# Binder design against a ProQ/FINO family protein from Ectothiorhodospira haloalkaliphila

Target sequence: MTQVPPLNARQRRIHARKQAIKWLKQRWPRVFAGQPVPLSLGANERILQARLEDPQAPPARSVKDALRWWVNQPPYLRRVAAGQPRRDLEGQEVEPVTSEHQAYARIRYREIKRRRDPEVATSGSS

Starting binder, a 73-residue minibinder: QEEEEFAMLYSLSRREKRRLLRLMEQHFGADEFNEFFGLEEDEDEDNEDFVSRVRAIFLANREKARAVLAALQ

Predicted structure:
């Protein structure tokens, strides 16, 4: 008999998010399985619509959490900041990343890296 | 300076944060907003990370940022 306590609500949401990330990678491998690529505008809506048609899809909240997590990770932000073209869910280049979105990604990337590695941010600040 | 720009974001209540996010969706567009912020507020996100996300968008487009903040008041 185990002594592991039940997961709390936050831990359940994190677990469900990880399952949703797995589903995204399996369902659309060209944009989720390898190195990240900037997603086309409106990809979130298309993914949520596809969820309704997939009996194995995770709950909507979990998919939303996964997408929010994915687009806020440094590897994704770095590619948006570099201006790599946005791709649809089939991997086709469909539109550029605007200069406004590139600026957002640069700022966000720097802030996240600084917070995750405060020692580097302190010594590297100029 | 830059650190003080948008400093009011640190003191928003939960209700004000929800209002801010709705206004940002309206001014920046639903698809773009969802692309950068995800589809809803994360209750487990600390205030500093929330402010960092909002400030990054605001610094990238100050004209829209001013419009959002004017509407928030």
């Amino acid at each position: 008999m185990t002594q592991v306590p039940p997961l709390n609500a936050r831990q359940r949401r994190i677990h469900a998010r990880k399952q949703a990330i797995k589903w995204l990678k399996q369902r659309w491998p060209r944009v989720f399985a390898g190195q990240p690529v900037p997603l086309s505008l409106g990809a979130n809506e298309r993914i949520l619509q596809a969820r309704l048609e997939d009996p194995q899809a995770p709950p909507a909240r979990s998919v939303k959490d996964a997408l929010r997590w994915w687009v806020n990770q440094p590897p994704y932000l770095r590619r948006v900041a570099a201006g790599q073209p946005r791709r649809d869910l089939e991997g086709q280049e469909v539109e550029p990343v605007t200069s406004e979105h590139q600026a957002y990604a640069r700022i966000r990337y720097r802030e996240i890296k600084r917070r995750r590695d405060p020692e580097v941010a302190t010594s590297g600040s100029s | 300076q830059e650190e003080e720009e948008f400093a009011m974001l640190y003191s928003l209540s939960r209700r004000e944060k929800r209002r801010l996010l709705r206004l940002m969706e309206q001014h920046f567009g639903a698809d773009e907003f969802n692309e950068f912020f995800g589809l809803e507020e994360d209750e487990d996100e600390d205030n500093e990370d929330f402010v960092s996300r909002v400030r990054a968008i605001f610094l990238a487009n100050r004209e829209k940022a001013r419009a959002v903040l004017a509407a928030l008041q």

All structures and binding effects described here come from computation rather than measurement.

## Trial 1

How does p.Met8Phe/p.Phe36Arg in the binder affect binding?

Prediction: The variant is predicted to bind worse, so the starting design remains the parent, the best design so far. In binder helix 3, Phe36 rests against target His101 and Tyr104, with a backbone hydrogen bond to the latter. Binder Met8 has no stable target contact. The variant cannot be placed reliably, perhaps because charged arginine suits this aromatic patch poorly.

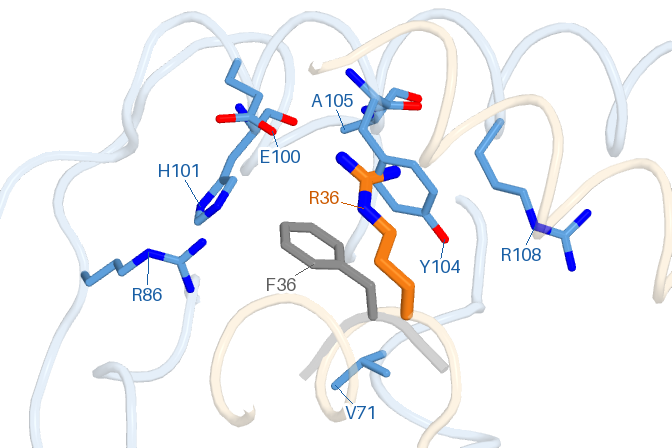
Binder p.Phe36Arg is overlaid on the parent's pose near target His101 and Tyr104, with the old side chain gray, the new one orange and target residues blue. Only one of the repeated predictions is pictured each time, with dashes for its possible hydrogen bonds; the text follows the consensus of the predictions, so the two can differ.

## Trial 2

What happens with p.Phe36Leu/p.Leu39Arg?

Prediction: Predicted affinity is lower, and the parent stays. Leucine removes the aromatic ring at binder position 36, while arginine replaces a loop leucine that leans on target Lys64. Repulsion from that lysine is plausible, but the variant's pose is uncertain and either substitution could be responsible.

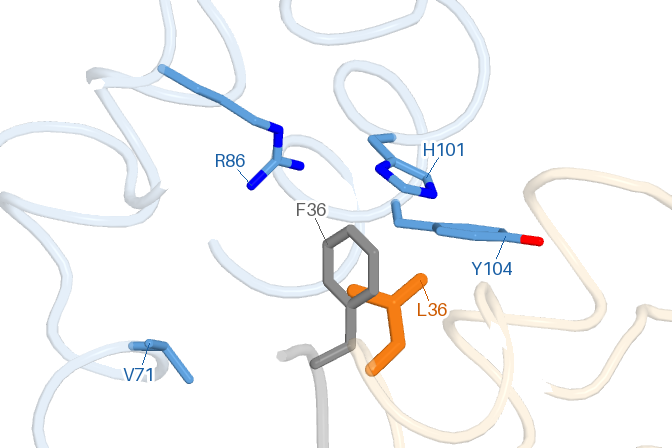
Binder p.Phe36Leu is shown with target Val71, Arg86, His101 and Tyr104.

## Trial 3

What does p.Gly38Thr/p.Asp42Leu do?

Prediction: The pair is computed to be unfavorable and is dropped. In the parent's loop, Gly38 grazes target Arg68 and Asp42 forms a salt bridge with it. Leucine cannot supply that charge, and threonine restricts the backbone more than glycine. Either may explain why no dependable pose emerges.

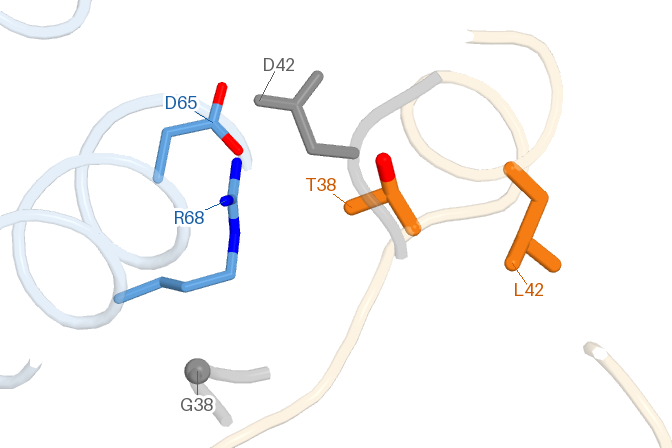
Binder p.Gly38Thr/p.Asp42Leu is overlaid on the parent's pose beside target Asp65 and Arg68.

## Trial 4

How does p.Glu48Thr/p.Ala60Lys fare?

Prediction: This variant is predicted to bind worse and is set aside. In binder helix 4, Glu48 lies against target Arg115, and Ala60 fits against target Ala103 and Tyr104. Threonine removes an acid beside an arginine, while lysine may be too long for the alanine's space. The resulting pose is too uncertain to confirm either idea.

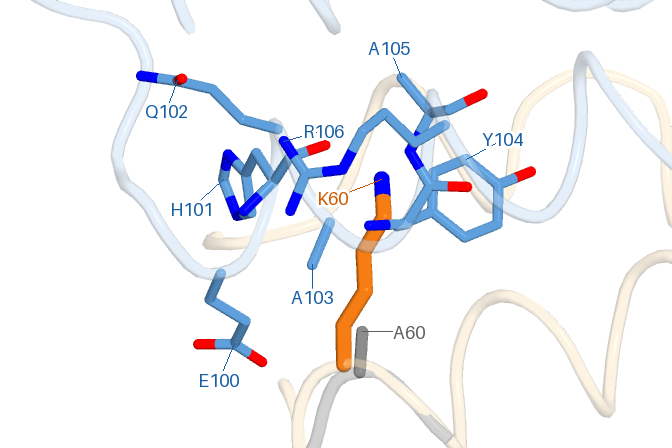
Binder p.Ala60Lys is overlaid on the parent's pose near target Ala103 and Tyr104.

## Trial 5

What is the effect of p.Phe36Leu/p.Lys64Arg?

Prediction: Predicted affinity is essentially unchanged, so the parent is kept. Binder Leu36 still meets target His101 and Tyr104, although the backbone hydrogen bond disappears. In binder helix 5, Arg64 forms a salt bridge with target Glu100, which lysine only brushed. These effects may cancel. Leucine's tolerance here suggests that Arg39 contributed to the loss in trial 2.

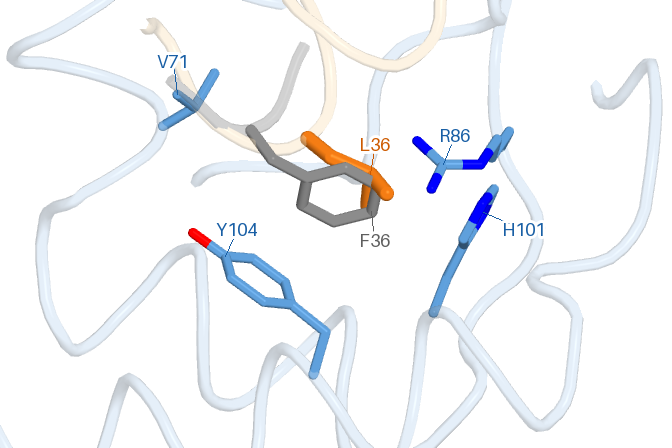
Binder p.Phe36Leu is shown near target His101 and Tyr104.

## Trial 6

How does p.Leu39Ile/p.Glu40Arg compare with the parent?

Prediction: It is predicted to bind better and becomes the parent. Binder Glu40 sat close to target Asp65, a pairing of like charges, whereas Arg40 makes no lasting contact. Ile39 trades leucine's contact with target Lys64 for a light touch on target Arg68, which also gains a salt bridge from binder Glu45. Relief of repulsion is a plausible cause, though neither loop substitution is tested alone.

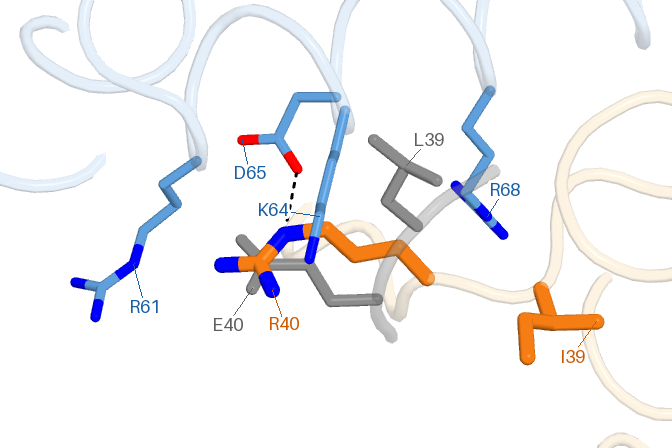
Binder p.Leu39Ile/p.Glu40Arg is shown near target Lys64, Asp65 and Arg68, with the old binder overlaid on the new pose.

## Trial 7

What follows from p.Phe37Asp/p.Ile57Ala?

Prediction: Predicted affinity is far lower, and the parent stands. Binder Phe37 in helix 3 and Ile57 in helix 4 both press against target Tyr104. The substitutions put a charge in place of one hydrophobic group and shrink the other. Poorer cover for the tyrosine may be why the variant has no reliable placement.

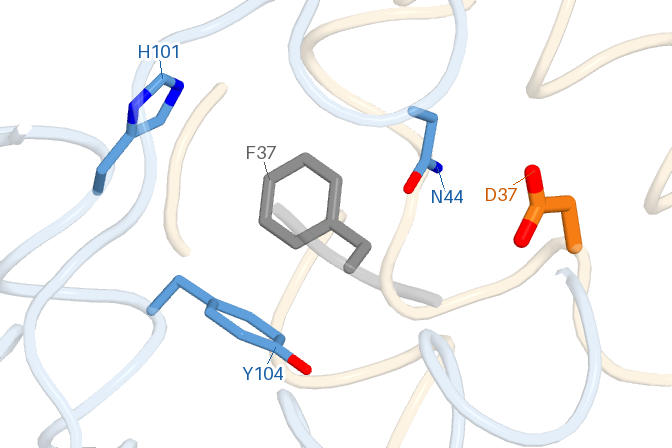
Binder p.Phe37Asp is overlaid on the parent's pose with target Asn44, His101 and Tyr104.

## Trial 8

How is binding affected by p.Glu43Met/p.Ala56Val?

Prediction: The combination is computed to be strongly unfavorable and is discarded. Binder Glu43, in the loop, has no persistent target contact, but Ala56 in helix 4 nestles among target Tyr104, Ile107 and Arg108. Branched valine may crowd that spot, although the variant's pose is unresolved.

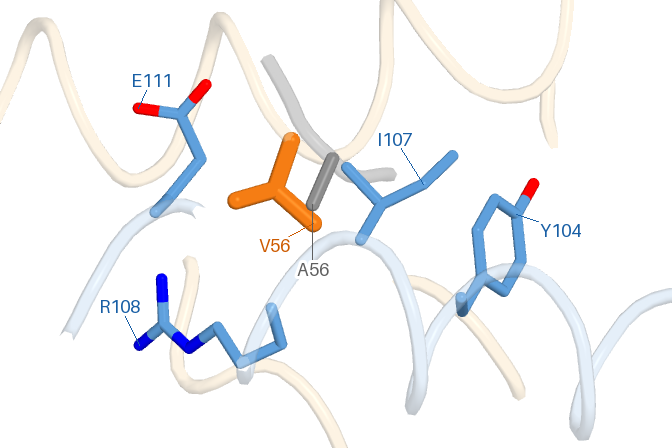
Binder p.Ala56Val is shown with target Tyr104, Ile107, Arg108 and Glu111.

## Trial 9

What does p.Phe37Asp/p.Glu48Asp do to binding?

Prediction: The variant is predicted to bind much worse and is not kept. Binder Glu48 forms a salt bridge with target Arg115 in this parent, and aspartate keeps the charge with less reach. Binder position 37 again loses the ring that meets target Tyr104. The pose is unreliable, as in trial 7, making the shared Asp37 the likelier cause.

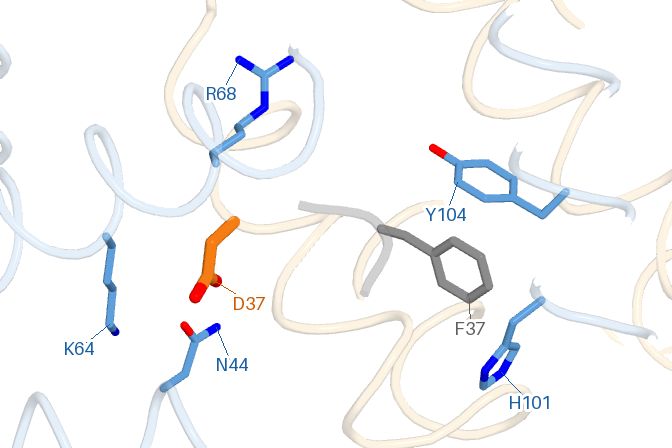
Binder p.Phe37Asp is overlaid on the parent's pose, with target Arg68, His101 and Tyr104 among the residues drawn.

## Trial 10

What is the outcome of p.Arg40Tyr/p.Asn61Val?

Prediction: Predicted affinity is lower, leaving the parent in place. Binder Val61, just after helix 4, still touches target Glu100 but cannot make asparagine's hydrogen bond. Binder Tyr40 gains contact with target Arg68, which loses both its salt bridge to binder Glu45 and its proximity to the like-charged binder Arg53. Binder Asp44 gains a salt bridge with target Arg13. The lost polar bonds may outweigh the gains.

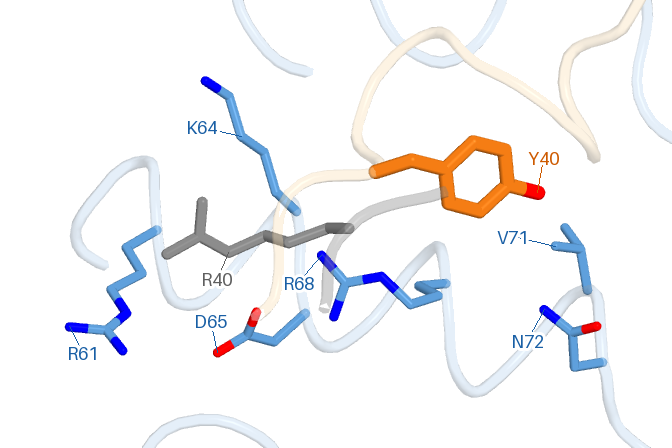
Binder p.Arg40Tyr is shown near target Lys64, Asp65 and Arg68.

## Trial 11

How does the binder respond to p.Glu41Lys/p.Ala56Leu?

Prediction: It is predicted to bind far worse, so neither substitution is retained. Binder Glu41 skims target Asp65 and Arg68, and lysine reverses its charge. Leucine adds bulk where binder Ala56 meets target Tyr104, Ile107 and Arg108. No trustworthy pose results. Together with trial 8, this suggests little spare room at position 56.

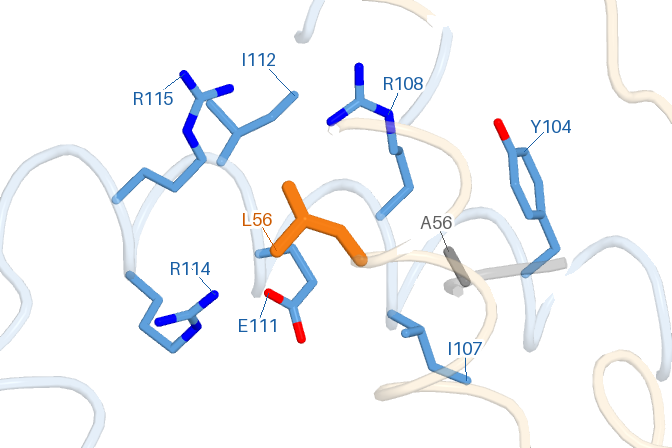
Binder p.Ala56Leu is overlaid on the parent's pose near target Tyr104, Ile107 and Arg108.

## Trial 12

What comes of p.Arg55Tyr/p.Ala60Asn?

Prediction: This pair is computed to be highly unfavorable, and the parent is unchanged. Arg55 in binder helix 4 forms a salt bridge with target Glu111, which neutral tyrosine cannot reproduce. Asparagine at binder position 60 brings a larger, polar group toward target Ala103 and Tyr104. Both may matter, but the variant's placement is uncertain.

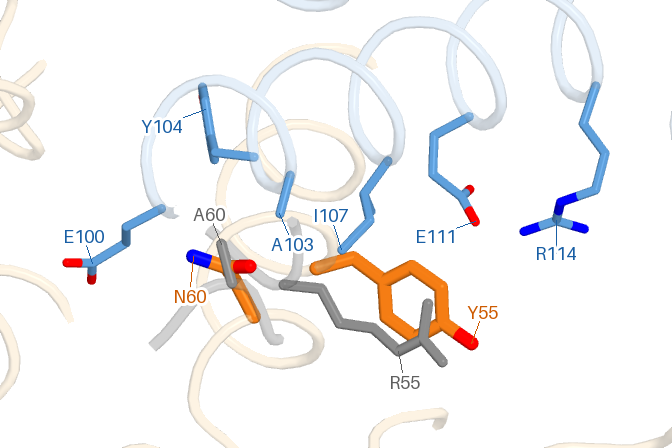
Binder p.Arg55Tyr/p.Ala60Asn is shown with target Ala103, Tyr104, Ile107 and Glu111.

## Trial 13

What difference does p.Glu32Asp/p.Ala60Gly make?

Prediction: Predicted affinity is lower, and the parent carries on. Glu32 in binder helix 3 touches target Leu41 and hydrogen-bonds to target His101, but lies near the like-charged target Glu100. Aspartate shortens the side chain without removing its charge. Glycine deletes binder Ala60's methyl group and may loosen the helix. The pose is doubtful, so these effects remain conjecture.

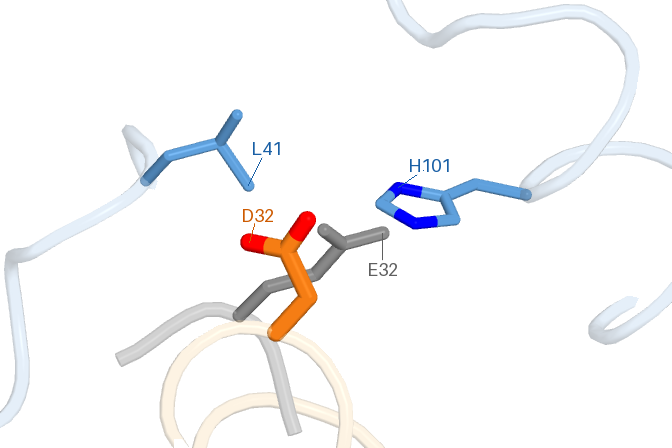
Binder p.Glu32Asp is shown beside target Leu41 and His101.

## Trial 14

How does p.Glu32Ser/p.Asp49Glu fare?

Prediction: The variant is predicted to bind far better and takes over as parent. Neutral binder Ser32 only brushes target His101 and removes the negative charge near target Glu100. In binder helix 4, Glu49 keeps the salt bridges to target Arg108 and Arg115, perhaps with a more comfortable reach. Target Arg68 loses its salt bridge to binder Glu45 but also escapes binder Arg53's like charge. Reduced repulsion may explain the gain, though neither substitution can be credited alone.

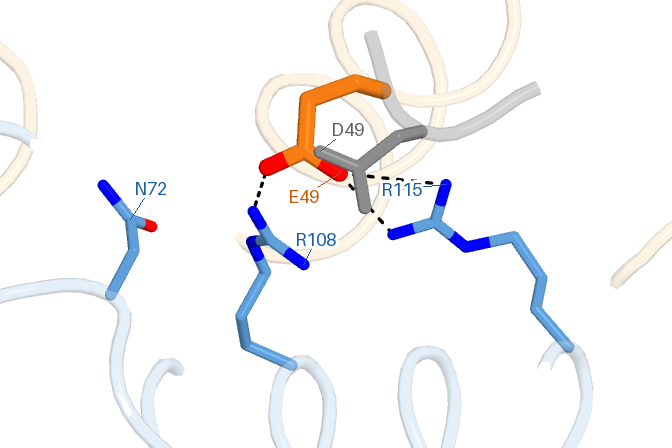
Binder p.Asp49Glu is shown with target Asn72, Arg108 and Arg115.

## Trial 15

What happens with p.Met8Phe/p.Asn34Tyr?

Prediction: Predicted affinity is much lower, and the parent is retained. Binder position 8, in helix 1, has no regular target contact with either side chain. In helix 3, Tyr34 loses asparagine's faint contact with target Asn44. So small a change at the interface does not explain so large a drop.

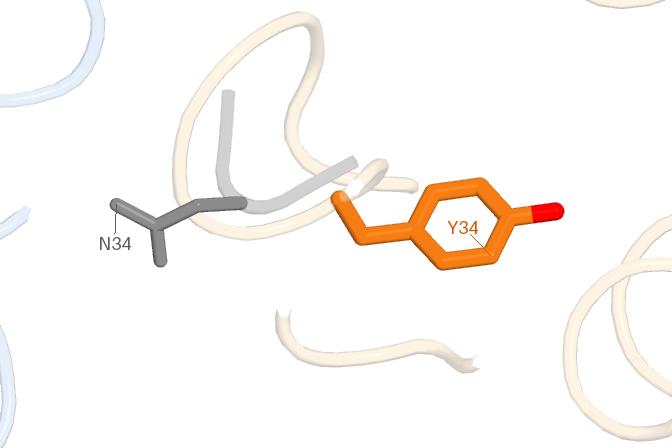
Binder p.Asn34Tyr is shown with the old binder overlaid on the new pose and no target residue close enough to draw.

## Trial 16

What is the effect of p.Val51Ile/p.Ile57Ala?

Prediction: The pair is computed to be favorable and is carried forward. In binder helix 4, position 51 makes no stable target contact before or after, while Ala57 still touches target Tyr104. Binder Ser32 gains a hydrogen bond to target Glu100, binder Glu35 meets target His101, and binder Phe36 regains its backbone hydrogen bond to Tyr104. The smaller alanine may let helix 3 settle closer, though Ile51 could also contribute. This result further implicates Asp37 in trial 7.

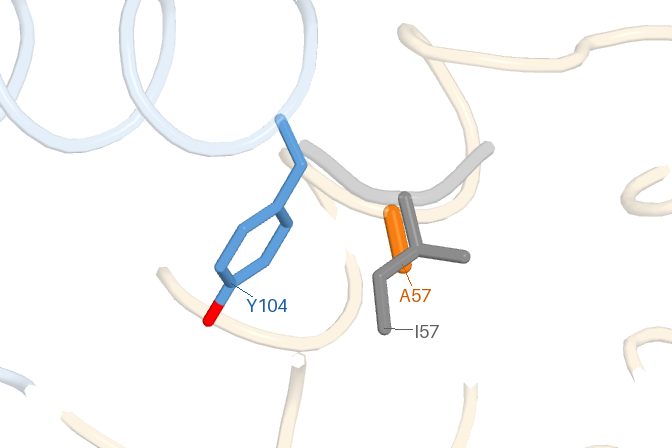
Binder p.Ile57Ala is shown beside target Tyr104.

## Trial 17

How does p.Glu45Tyr/p.Lys64Tyr compare with the parent?

Prediction: It is predicted to bind much worse and is dropped. In this parent, binder Lys64 forms a salt bridge with target Glu100, while Tyr64 makes no lasting contact. Binder Ser32 also loses its hydrogen bond to Glu100, and binder Arg53 comes against target Arg68. Binder loop position 45 has no stable contact in either form. Losing partners for Glu100 is a plausible cause.

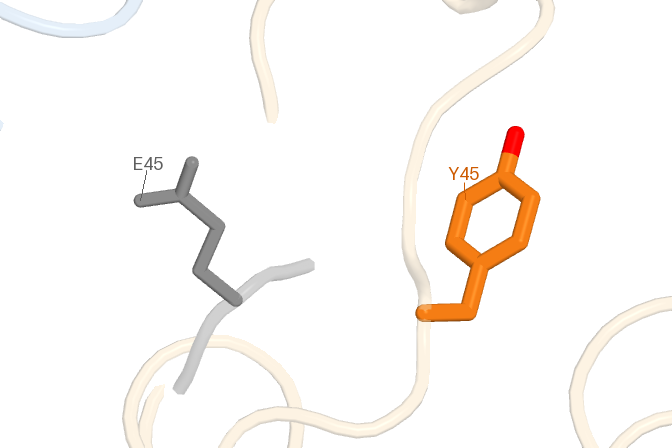
Binder p.Glu45Tyr is shown with the old binder overlaid on the new pose and no target residue within drawing range.

## Trial 18

What does p.Tyr10Arg/p.Ser13Asp do?

Prediction: Predicted affinity is higher, and the variant becomes the parent. Binder position 10 lies in helix 1 and position 13 in the following loop. Neither holds a contact with the target before or after, so contacts do not explain the gain. An effect on the binder's own fold is possible.

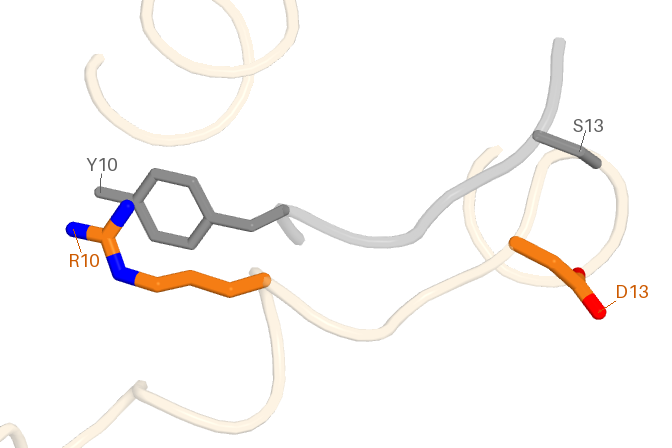
Binder p.Tyr10Arg/p.Ser13Asp is shown with no target residue near enough to draw.

## The best design and what the target wants

The best design carries the substitutions from trials 6, 14, 16 and 18. It is predicted to bind far better than the starting design, with a confidently modelled interface.

Final binder: QEEEEFAMLRSLDRREKRRLLRLMEQHFGADSFNEFFGIREDEDEDNEEFISRVRAAFLANREKARAVLAALQ

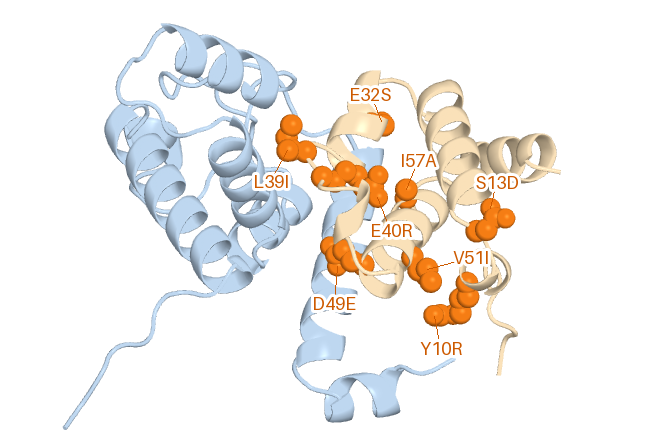
The final complex shows the target in pale blue and the binder in pale orange, with side chains that differ from the start as orange spheres.

The predictions favor a close, nonpolar fit around target Tyr104 and its neighbors Ala103 and Ile107, supplied by binder Phe36, Ala56, Ala57, Leu59 and Ala60. Leucine appears tolerable at 36, and alanine suffices at 57. Every variant replacing binder Phe37, Ala56 or Ala60 has lower predicted affinity, although each carries a second substitution.

Around this patch, the predictions favor complementary polar groups. Target Glu100 takes hydrogen bonds from binder Ser32 and Asn61 and a salt bridge from binder Lys64, where arginine can also serve. Binder Glu35 pairs with target Arg86, binder Glu41 with target Arg68, and binder Glu49 with target Arg108 and Arg115. Binder Ser52 also hydrogen-bonds to target Arg108, while hydrophobic binder Ile39 rests against target Asn44, Leu48 and Lys64.

In the binder, the predictions favor avoiding charge at positions 36, 37 and 39, extra bulk at 56 and 60, acids at 32 and 40 near the target's own acids, and substitutions that deprive target Glu100 of its polar partners.